# Nanobody mutations against a 2EXR domain-containing protein

This site on a 2EXR domain-containing protein from Pleosporales mixes acidic and basic side chains with exposed aromatic rings and a methionine. A binder has to cover the nonpolar surface while compensating the charged groups for the water they lose. Complex structures here are predicted, and effects on binding are computed from them rather than measured.

Target sequence: MTVEPRTVNAELTHQTPTDREYYLISSTLVPAVLQACREAQNHGLYQKAFSELAVHGHGAQYVWVDFATDTIDIGESMFDSFKPVASSIQHLRFAREMQAEWFYHTEVEDVKYFVNAKEIWVVPLDGLFSCVGATEEHYWPCGDESVFFIDPDNRERVFRGPDGEDEIDTMYGPKEGMSR

Starting nanobody: QVQLVESGGGLVQAGGSLRLSCAASGNISNVYYVGWYRQTPGSQRELVATIKMSPDEPAGNTNYVDSVKGRFTISGDNAKNTVYLQMSSLKPEDTAVYYCNLHQFDPDIGKRQDYWGQGTQVTVSS

Predicted structure:
């Protein structure tokens, strides 16, 4: 069996019906090696993570993660909800409207909770051009060269750091014309 | 659903002070963002100040536009879900309708939502 880096979905976007508590959900399948072999579970190839976020009886109670290699995709979940586990995440992915006033001026500061992030992957829901200036304008614990911008319309297209922002600006910049 | 009620507007002389309040009720998350905006006739709404409301960070993260820094103070009372804008050293150019906005991740629909109050008039006479 081959163990490869994965993107692991872990979201706090749903609430319990009665107490309205956010609970953990994951759309990511359990790694095939863990499904096929109990000894792989016992050898610690992956760990059970995020139990601190779980709500008994609702959603996932944990997610299988290799923090050294797996990218944790929190989607649109609030960064503040991940504060209890943020220091464990080395490869973070999230989705935001990057130029929305609430993200740009306020919520983006909570990215600081991910003190051990080596990479941060951004899906700009308001389009790639919204990422221009992001590394200069905001603090990124992983460093500017380790911030990646994913094309929301083609998730295989990725732009890296300040050079990636320059490429985006060239492709979509206002000086290229109003008709674009 | 969330309802916002602004209060505290009125007429004041230049150099004076006013305190605006924004009281939120309804299905409010434990972490949310509140902002004060202002608008004059014929212009777009403009941001004035923001605060993050969180039980873990009672002082909140605040932000101000340059034109009000040092004159306006935004603050919150988590227990009441109420945000205040203390306006001091008021100038005629601060005359506007002031709106409260609440931004949160709406748990009922799984998306971020903005809620707006009806606005309160602030008039600063020379």
């Amino acid at each position: 069996m081959t163990v490869e880096p994965r993107t692991v979905n872990a979201e706090l976007t749903h609430q319990t019906p009665t107490d309205r508590e956010y609970y953990l959900i994951s759309s990511t399948l359990v790694p095939a090696v863990l499904q096929a072999c109990r000894e792989a579970q016992n050898h610690g190839l992956y760990q059970k993570a995020f139990s601190e976020l779980a709500v008994h009886g609702h959603g996932a109670q944990y997610v299988w993660v290799d923090f050294a290699t797996d990218t944790i995709d929190i989607g649109e979940s609030m960064f503040d909800s991940f504060k209890p586990v943020a220091s464990s995440i080395q490869h973070l992915r999230f989705a935001r409207e990057m130029q929305a006033e609430w993200f740009y001026h306020t919520e983006v500061e909570d990215v600081k909770y991910f003190v051990n992030a080596k990479e941060i992957w951004v899906v700009p829901l308001d389009g790639l051009f919204s990422c221009v200036g992001a590394t200069e304008e905001h603090y990124w614990p992983c460093g500017d060269e380790s911030v990646f911008f994913i094309d929301p319309d083609n998730r295989e297209r990725v732009f890296r750091g300040p050079d990636g922002e320059d490429e985006i600006d060239t492709m979509y910049g206002p000086k290229e014309g109003m008709s674009r | 659903q969330v309802q916002l009620v602004e209060s505290g507007g009125g007429l004041v002389q230049a150099g004076g002070s006013l305190r605006l309040s924004c009281a939120a009720s309804g299905n409010i998350s434990n972490v949310y963002y509140v902002g004060w905006y202002r608008q004059t006739p014929g212009s777009q709404r403009e941001l004035v100040a923001t605060i993050k409301m969180s039980p873990d960070e009672p002082a909140g993260n605040t932000n101000y536009v340059d034109s009000v820094k040092g004159r306006f103070t935004i603050s919150g009372d988590n227990a009441k879900n109420t945000v205040y804008l203390q306006m001091s050293s008021l100038k005629p150019e601060d005359t506007a309708v002031y709106y409260c906005n609440l931004h949160q991740f709406d748990p009922d629909i799984g998306k971020r939502q903005d809620y707006w109050g009806q606005g309160t008039q602030v008039t600063v006479s020379s």

Numbering runs sequentially along each chain, without an antibody scheme. All mutations are in the nanobody, and each variant is compared with the parent sequence, the best design up to that point.

## Arginine in place of Asn27, tyrosines in place of His103 and Asp114

In CDR1, Asn27 hydrogen-bonds to target Arg20. In CDR3, His103 rests against target Trp102, which Asp114 only grazes. Predicted affinity decreases, and the mutations are dropped. Arg27 loses the hydrogen bond and may be repelled by Arg20, while Tyr103 keeps the tryptophan contact and bonds to target Glu107. Tyr114 remains peripheral.

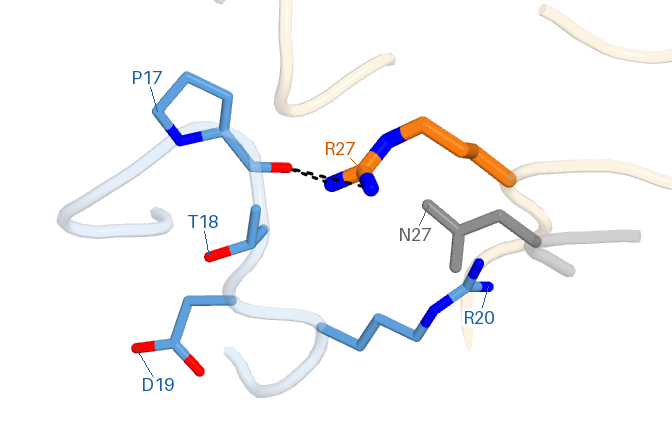
Arginine (orange) in place of Asn27 (gray), with target Pro17, Thr18, Asp19 and Arg20 (blue). The close-ups each come from a single predicted structure, whose polar contacts are dashed; the description keeps to bonds found in a majority of the models.

## Serine in place of Val31, lysine in place of Gly35, isoleucine in place of Lys52

In CDR1, Val31 lies against target Met78 and Asp80, and Gly35 has no steady partner. Lys52 of CDR2 forms salt bridges with target Asp80 and Asp110 and hydrogen-bonds to Tyr113. Predicted affinity decreases sharply, and no reliable binding geometry emerges. Removing a positive charge from between the carboxylates is a plausible cause, though it is not tested alone.

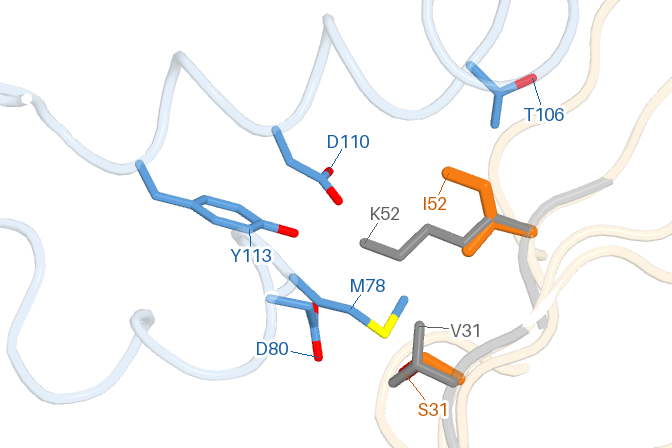
Isoleucine in place of Lys52 and serine in place of Val31, overlaid on the parent's pose beside target Met78, Asp80, Asp110 and Tyr113.

## Tryptophan in place of Asn101

Asn101, in CDR3, makes only glancing contact with target Trp102. Predicted affinity is essentially unchanged, so the parent sequence stays. The new indole does lie against Trp102, but the added contact brings no evident benefit.

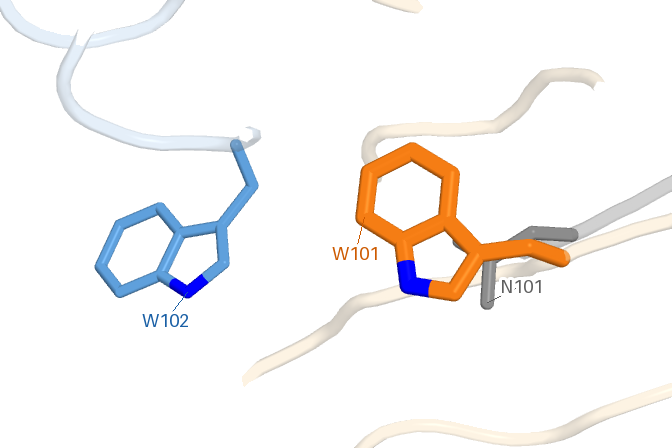
Tryptophan in place of Asn101, with target Trp102.

## Serine in place of Asn30

Asn30 sits in CDR1 without a consistent target contact. Predicted affinity increases, and Ser30 enters the parent sequence. Serine only brushes target Arg20, so the contacts do not explain the gain.

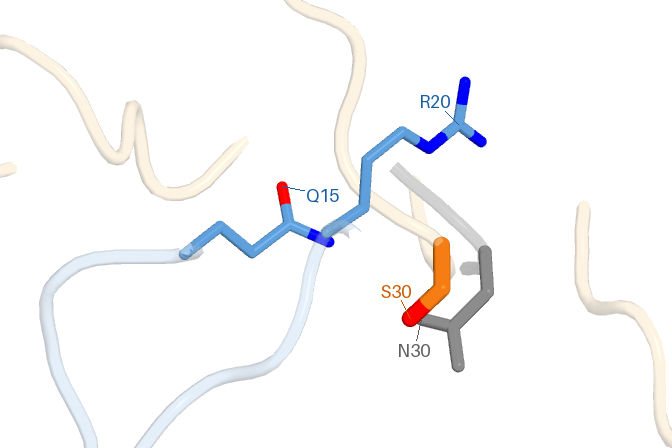
Serine in place of Asn30, with target Gln15 and Arg20.

## Tyrosine in place of Phe105, histidine in place of Lys111

Within CDR3, Phe105 touches target Thr13, Glu76 and Met78, whereas Lys111 has no stable partner. The pair increases predicted affinity and is carried forward. Tyr105 lies along target Glu76, Ser77 and Met78, with a backbone hydrogen bond to Tyr22. His111 and the backbone of binder Arg112 gain hydrogen bonds to Glu76. Closer engagement of this target loop probably helps, but neither mutation can be credited separately.

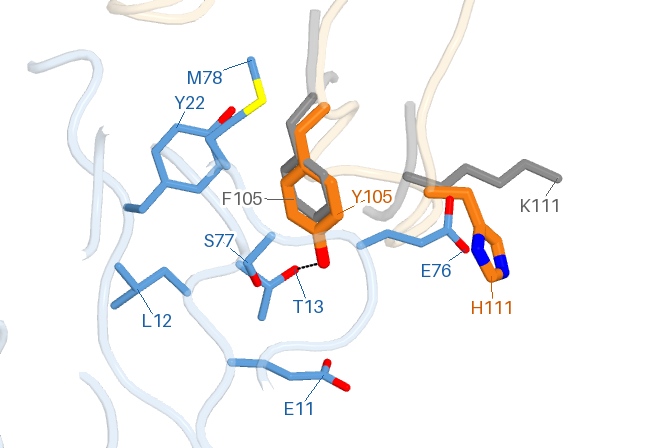
Tyrosine in place of Phe105 and histidine in place of Lys111, with target Tyr22, Glu76, Ser77 and Met78.

## Tyrosine in place of Ser29, leucine in place of Val31, valine in place of His103

In CDR1, Ser29 hydrogen-bonds to target Tyr22, and Val31 touches target Met78 and Asp80. His103 now hydrogen-bonds to target Trp102 as well as resting on it. A large decrease in predicted affinity follows. Tyr29 shifts to target His14 and Pro17, Leu31 keeps only Met78, and Val103 touches Trp102 without the bond. Binder Lys52 also loses its bond to target Tyr113, suggesting that the bulkier CDR1 disturbs the fit nearby.

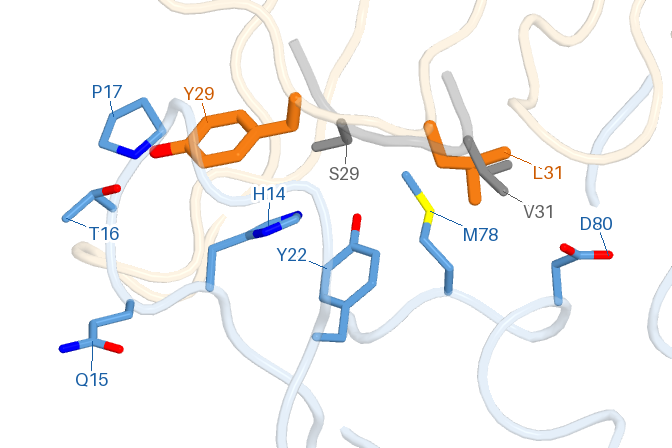
Leucine in place of Val31 and tyrosine in place of Ser29, with target His14, Pro17, Tyr22, Met78 and Asp80.

## Tyrosine in place of His103

Here His103, the CDR3 partner of target Trp102, changes alone. Predicted affinity decreases, and histidine is retained. Tyrosine still touches the indole but no longer hydrogen-bonds to it, and contacts shift elsewhere, with binder Tyr105 leaving target Ser77. The larger ring may fit this space poorly.

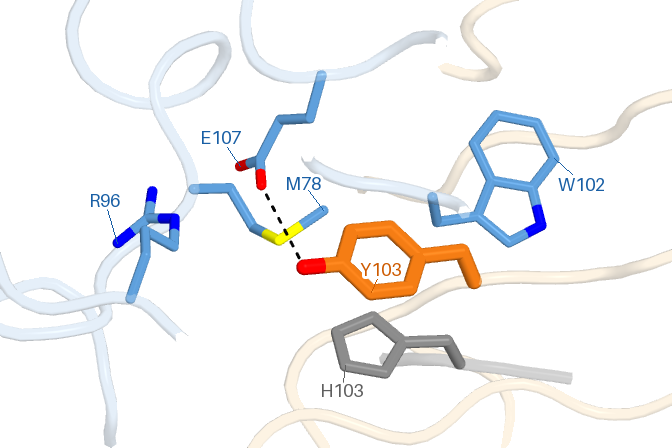
Tyrosine in place of His103, with target Met78, Arg96, Trp102 and Glu107.

## Threonines in place of Ile28 and Ser29, leucine in place of Tyr33

Along CDR1, the Ile28 backbone bonds to target Arg20, Ser29 bonds to target Tyr22, and Tyr33 covers target Met78, Thr106 and Glu107. Predicted affinity increases, so all three mutations join the parent sequence. Thr28 adds a side-chain hydrogen bond to Arg20, Thr29 preserves the Tyr22 bond, and Leu33 settles against target Trp102 and Thr106. Leucine may suit that nonpolar surface, although its share of the gain is unknown.

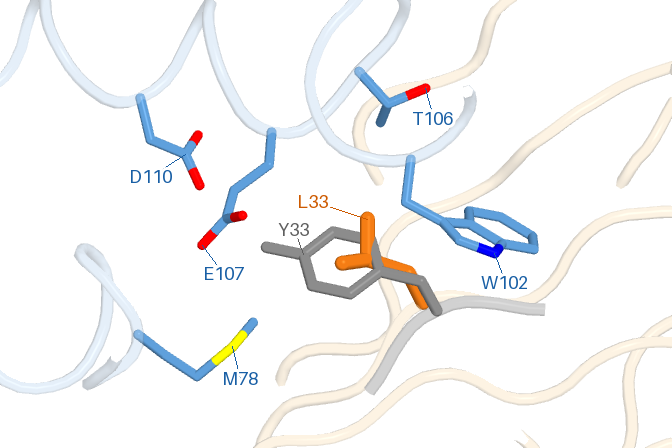
Leucine in place of Tyr33, with target Met78, Trp102, Thr106 and Glu107.

## Histidine in place of Lys52, arginine in place of His111, lysine in place of Arg112

Lys52 bridges target Asp80 and Asp110, and His111 bonds to target Glu76. Arg112, in CDR3, forms a salt bridge with target Glu107, bonds to the Glu76 backbone and lies against target Arg96 despite their like charges. Predicted affinity decreases steeply, and the nanobody cannot be placed with confidence. These exchanges look conservative, but histidine is mostly neutral and lysine lacks arginine's broad hydrogen-bonding group, so either could weaken the charge pairing.

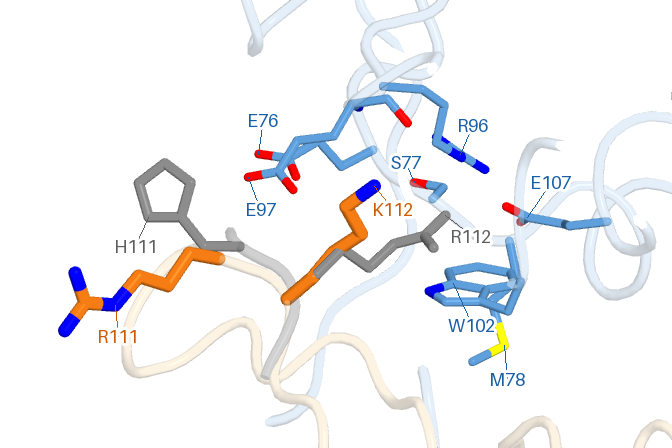
Lysine in place of Arg112 and arginine in place of His111, with target Glu76, Arg96 and Glu107.

## Tyrosine in place of Leu33, glutamine in place of Arg112

Leu33 touches target Trp102 and Thr106, while Arg112 pairs with target Glu107. The variant shows a large decrease in predicted affinity. Tyr33 spreads onto target Met78 and Glu107, and Gln112 still bonds to target Glu76, but the salt bridge is gone. The wider aromatic contact apparently cannot replace it.

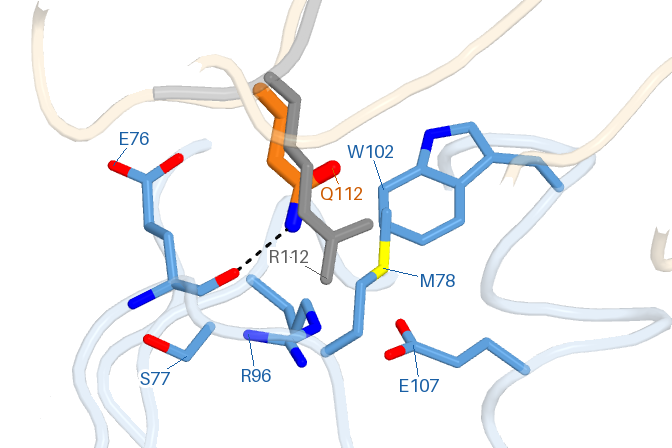
Glutamine in place of Arg112, with target Glu76, Arg96, Trp102 and Glu107.

## Tyrosine in place of Thr29, glutamine in place of Arg112

Thr29 hydrogen-bonds to target Tyr22, and Arg112 supplies the charge opposite target Glu107. Again, predicted affinity decreases greatly. Tyr29 moves its hydrogen bond to target His14, and Gln112 forms no salt bridge. The glutamine shared with the previous variant is the likelier cause, though Tyr29 may contribute.

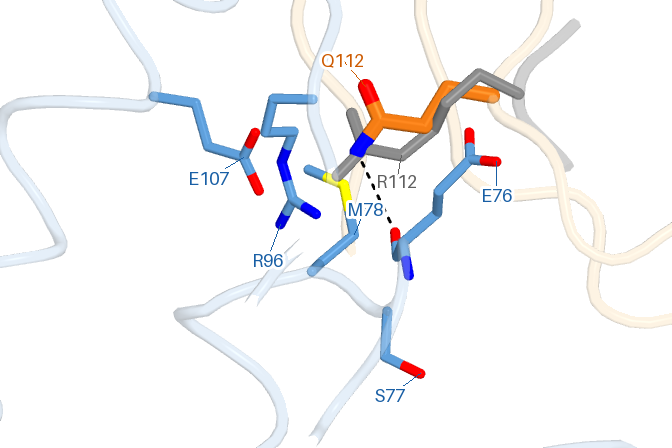
Glutamine in place of Arg112, with target Glu76, Met78, Arg96 and Glu107.

## Phenylalanine in place of Ser30, histidine in place of Tyr105, leucine in place of Asp108

Ser30 now skims target Tyr22. In CDR3, Tyr105 covers target Glu76, Ser77 and Met78, while Asp108 lightly contacts target Thr13 and His14. Together the mutations decrease predicted affinity severely, leaving no dependable structure to inspect. A smaller ring at 105 or greasy side chains at the interface rim could be responsible.

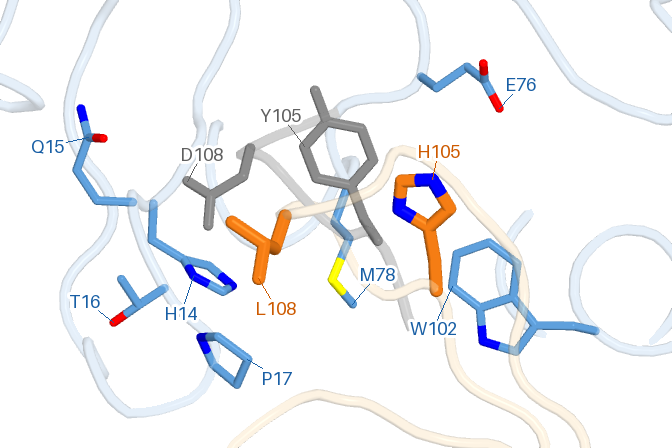
Histidine in place of Tyr105 and leucine in place of Asp108, with target His14, Glu76 and Met78.

## Serine in place of Thr28, proline in place of Gly35, leucine in place of Lys52

Thr28 bonds to target Arg20, Gly35 just reaches target Trp102, and Lys52 pairs with target Asp80 and Asp110. Predicted affinity decreases sharply, and the modelled placement is unreliable. Leucine cannot form those salt bridges, which fits the other losses involving Lys52, but proline could also distort the backbone.

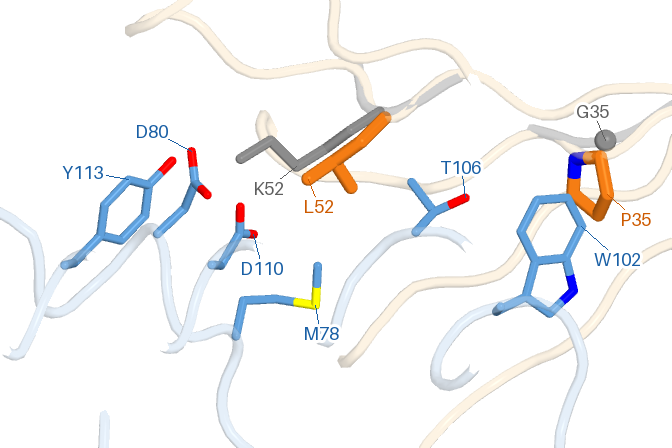
Leucine in place of Lys52 and proline in place of Gly35, overlaid on the parent's pose beside target Asp80, Trp102, Asp110 and Tyr113.

## Glutamine in place of Arg112

Arg112 contacts target Glu76, Arg96 and Glu107, and nothing else is mutated. The decrease in predicted affinity is large. Glutamine keeps hydrogen bonds to Glu76 and contact with Arg96, but loses the Glu107 salt bridge. That pairing appears to outweigh any repulsion from Arg96, and its loss could account for the earlier glutamine variants.

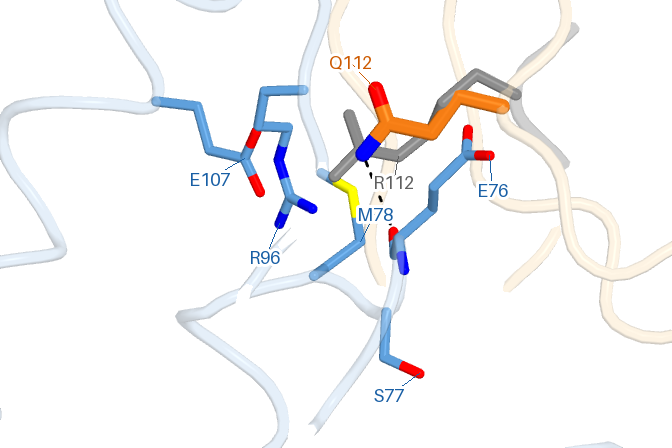
Glutamine in place of Arg112, with target Glu76, Ser77, Met78, Arg96 and Glu107.

## Leucine in place of Val31, glutamine in place of Arg112

Val31 sits against target Met78 and Asp80, and Arg112 pairs with target Glu107. Predicted affinity decreases by a wide margin. Leu31 retains valine's partners, while Gln112 touches target Trp102 and lacks the salt bridge. Since glutamine alone is so costly, this says little about leucine.

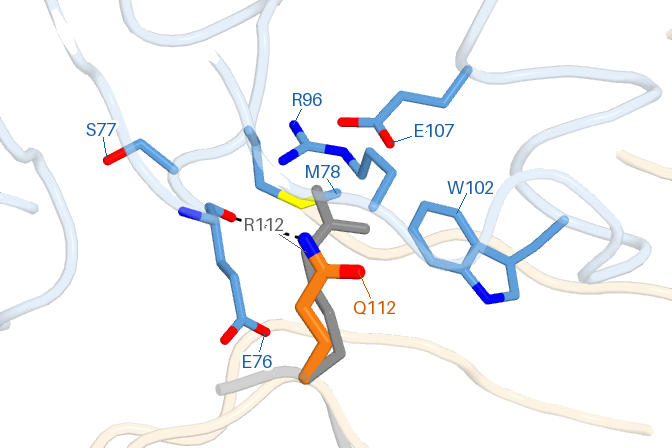
Glutamine in place of Arg112, with target Glu76, Met78, Trp102 and Glu107.

## Isoleucine in place of Thr28, valine in place of His103

Thr28 bonds to target Arg20 through backbone and side chain, and His103 leans on target Trp102. Predicted affinity holds about level, and the parent sequence is kept. Ile28 preserves the backbone bond, and Val103 still touches Trp102. Unless opposing effects cancel, neither the threonine hydroxyl nor the histidine ring seems essential.

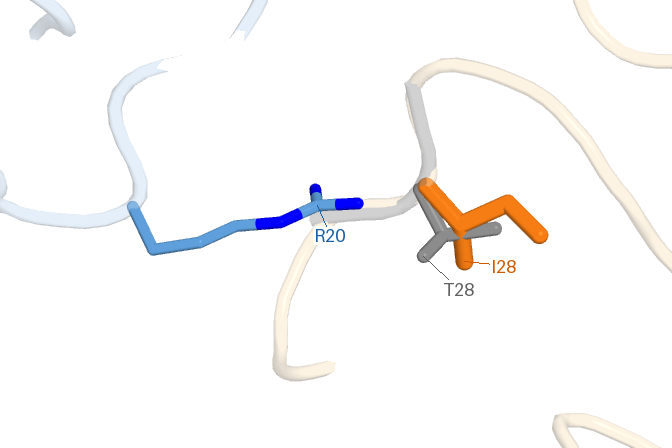
Isoleucine in place of Thr28, with target Arg20.

## The resulting sequence and its interface

The best design carries Thr28, Thr29, Ser30, Leu33, Tyr105 and His111. Its predicted affinity is far above that of the starting nanobody, and its interface is modelled with confidence.

Final nanobody: QVQLVESGGGLVQAGGSLRLSCAASGNTTSVYLVGWYRQTPGSQRELVATIKMSPDEPAGNTNYVDSVKGRFTISGDNAKNTVYLQMSSLKPEDTAVYYCNLHQYDPDIGHRQDYWGQGTQVTVSS

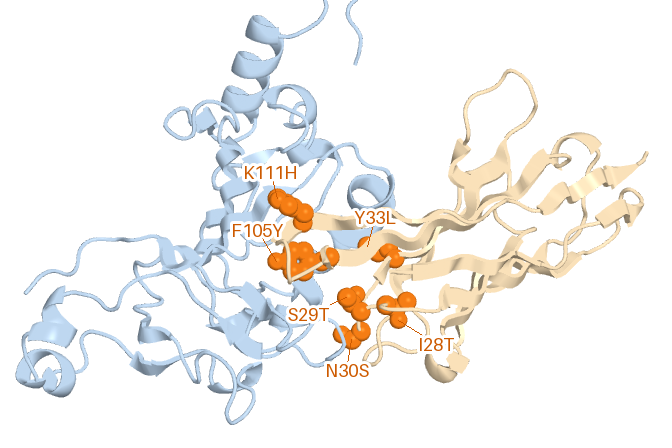
The final complex, with the target pale blue, the nanobody pale orange and side chains that differ from the start as orange spheres.

The predictions favor positive charges placed against the target's carboxylates. The clearest case is binder Arg112 opposite target Glu107. Binder Lys52, between target Asp80 and Asp110, also appears important, although it is only replaced alongside other mutations.

Around target Trp102, the favored binder side chains are moderate in size: leucine at 33 and histidine, or apparently valine, at 103. Binder Tyr105 and His111 together suit the target loop from Glu76 to Met78, offering an aromatic face and a hydrogen bond. CDR1 fares best with compact residues: a backbone bond from 28 to target Arg20, a small hydroxyl side chain at 29 for target Tyr22, serine at 30 and valine at 31.

The predictions argue against neutralizing binder position 112 or placing tyrosine at 103. Less directly, they disfavor replacing Lys52 or Gly35 and putting large rings at 29 or 30. Extra contact alone, as with tryptophan at 101, need not increase predicted affinity.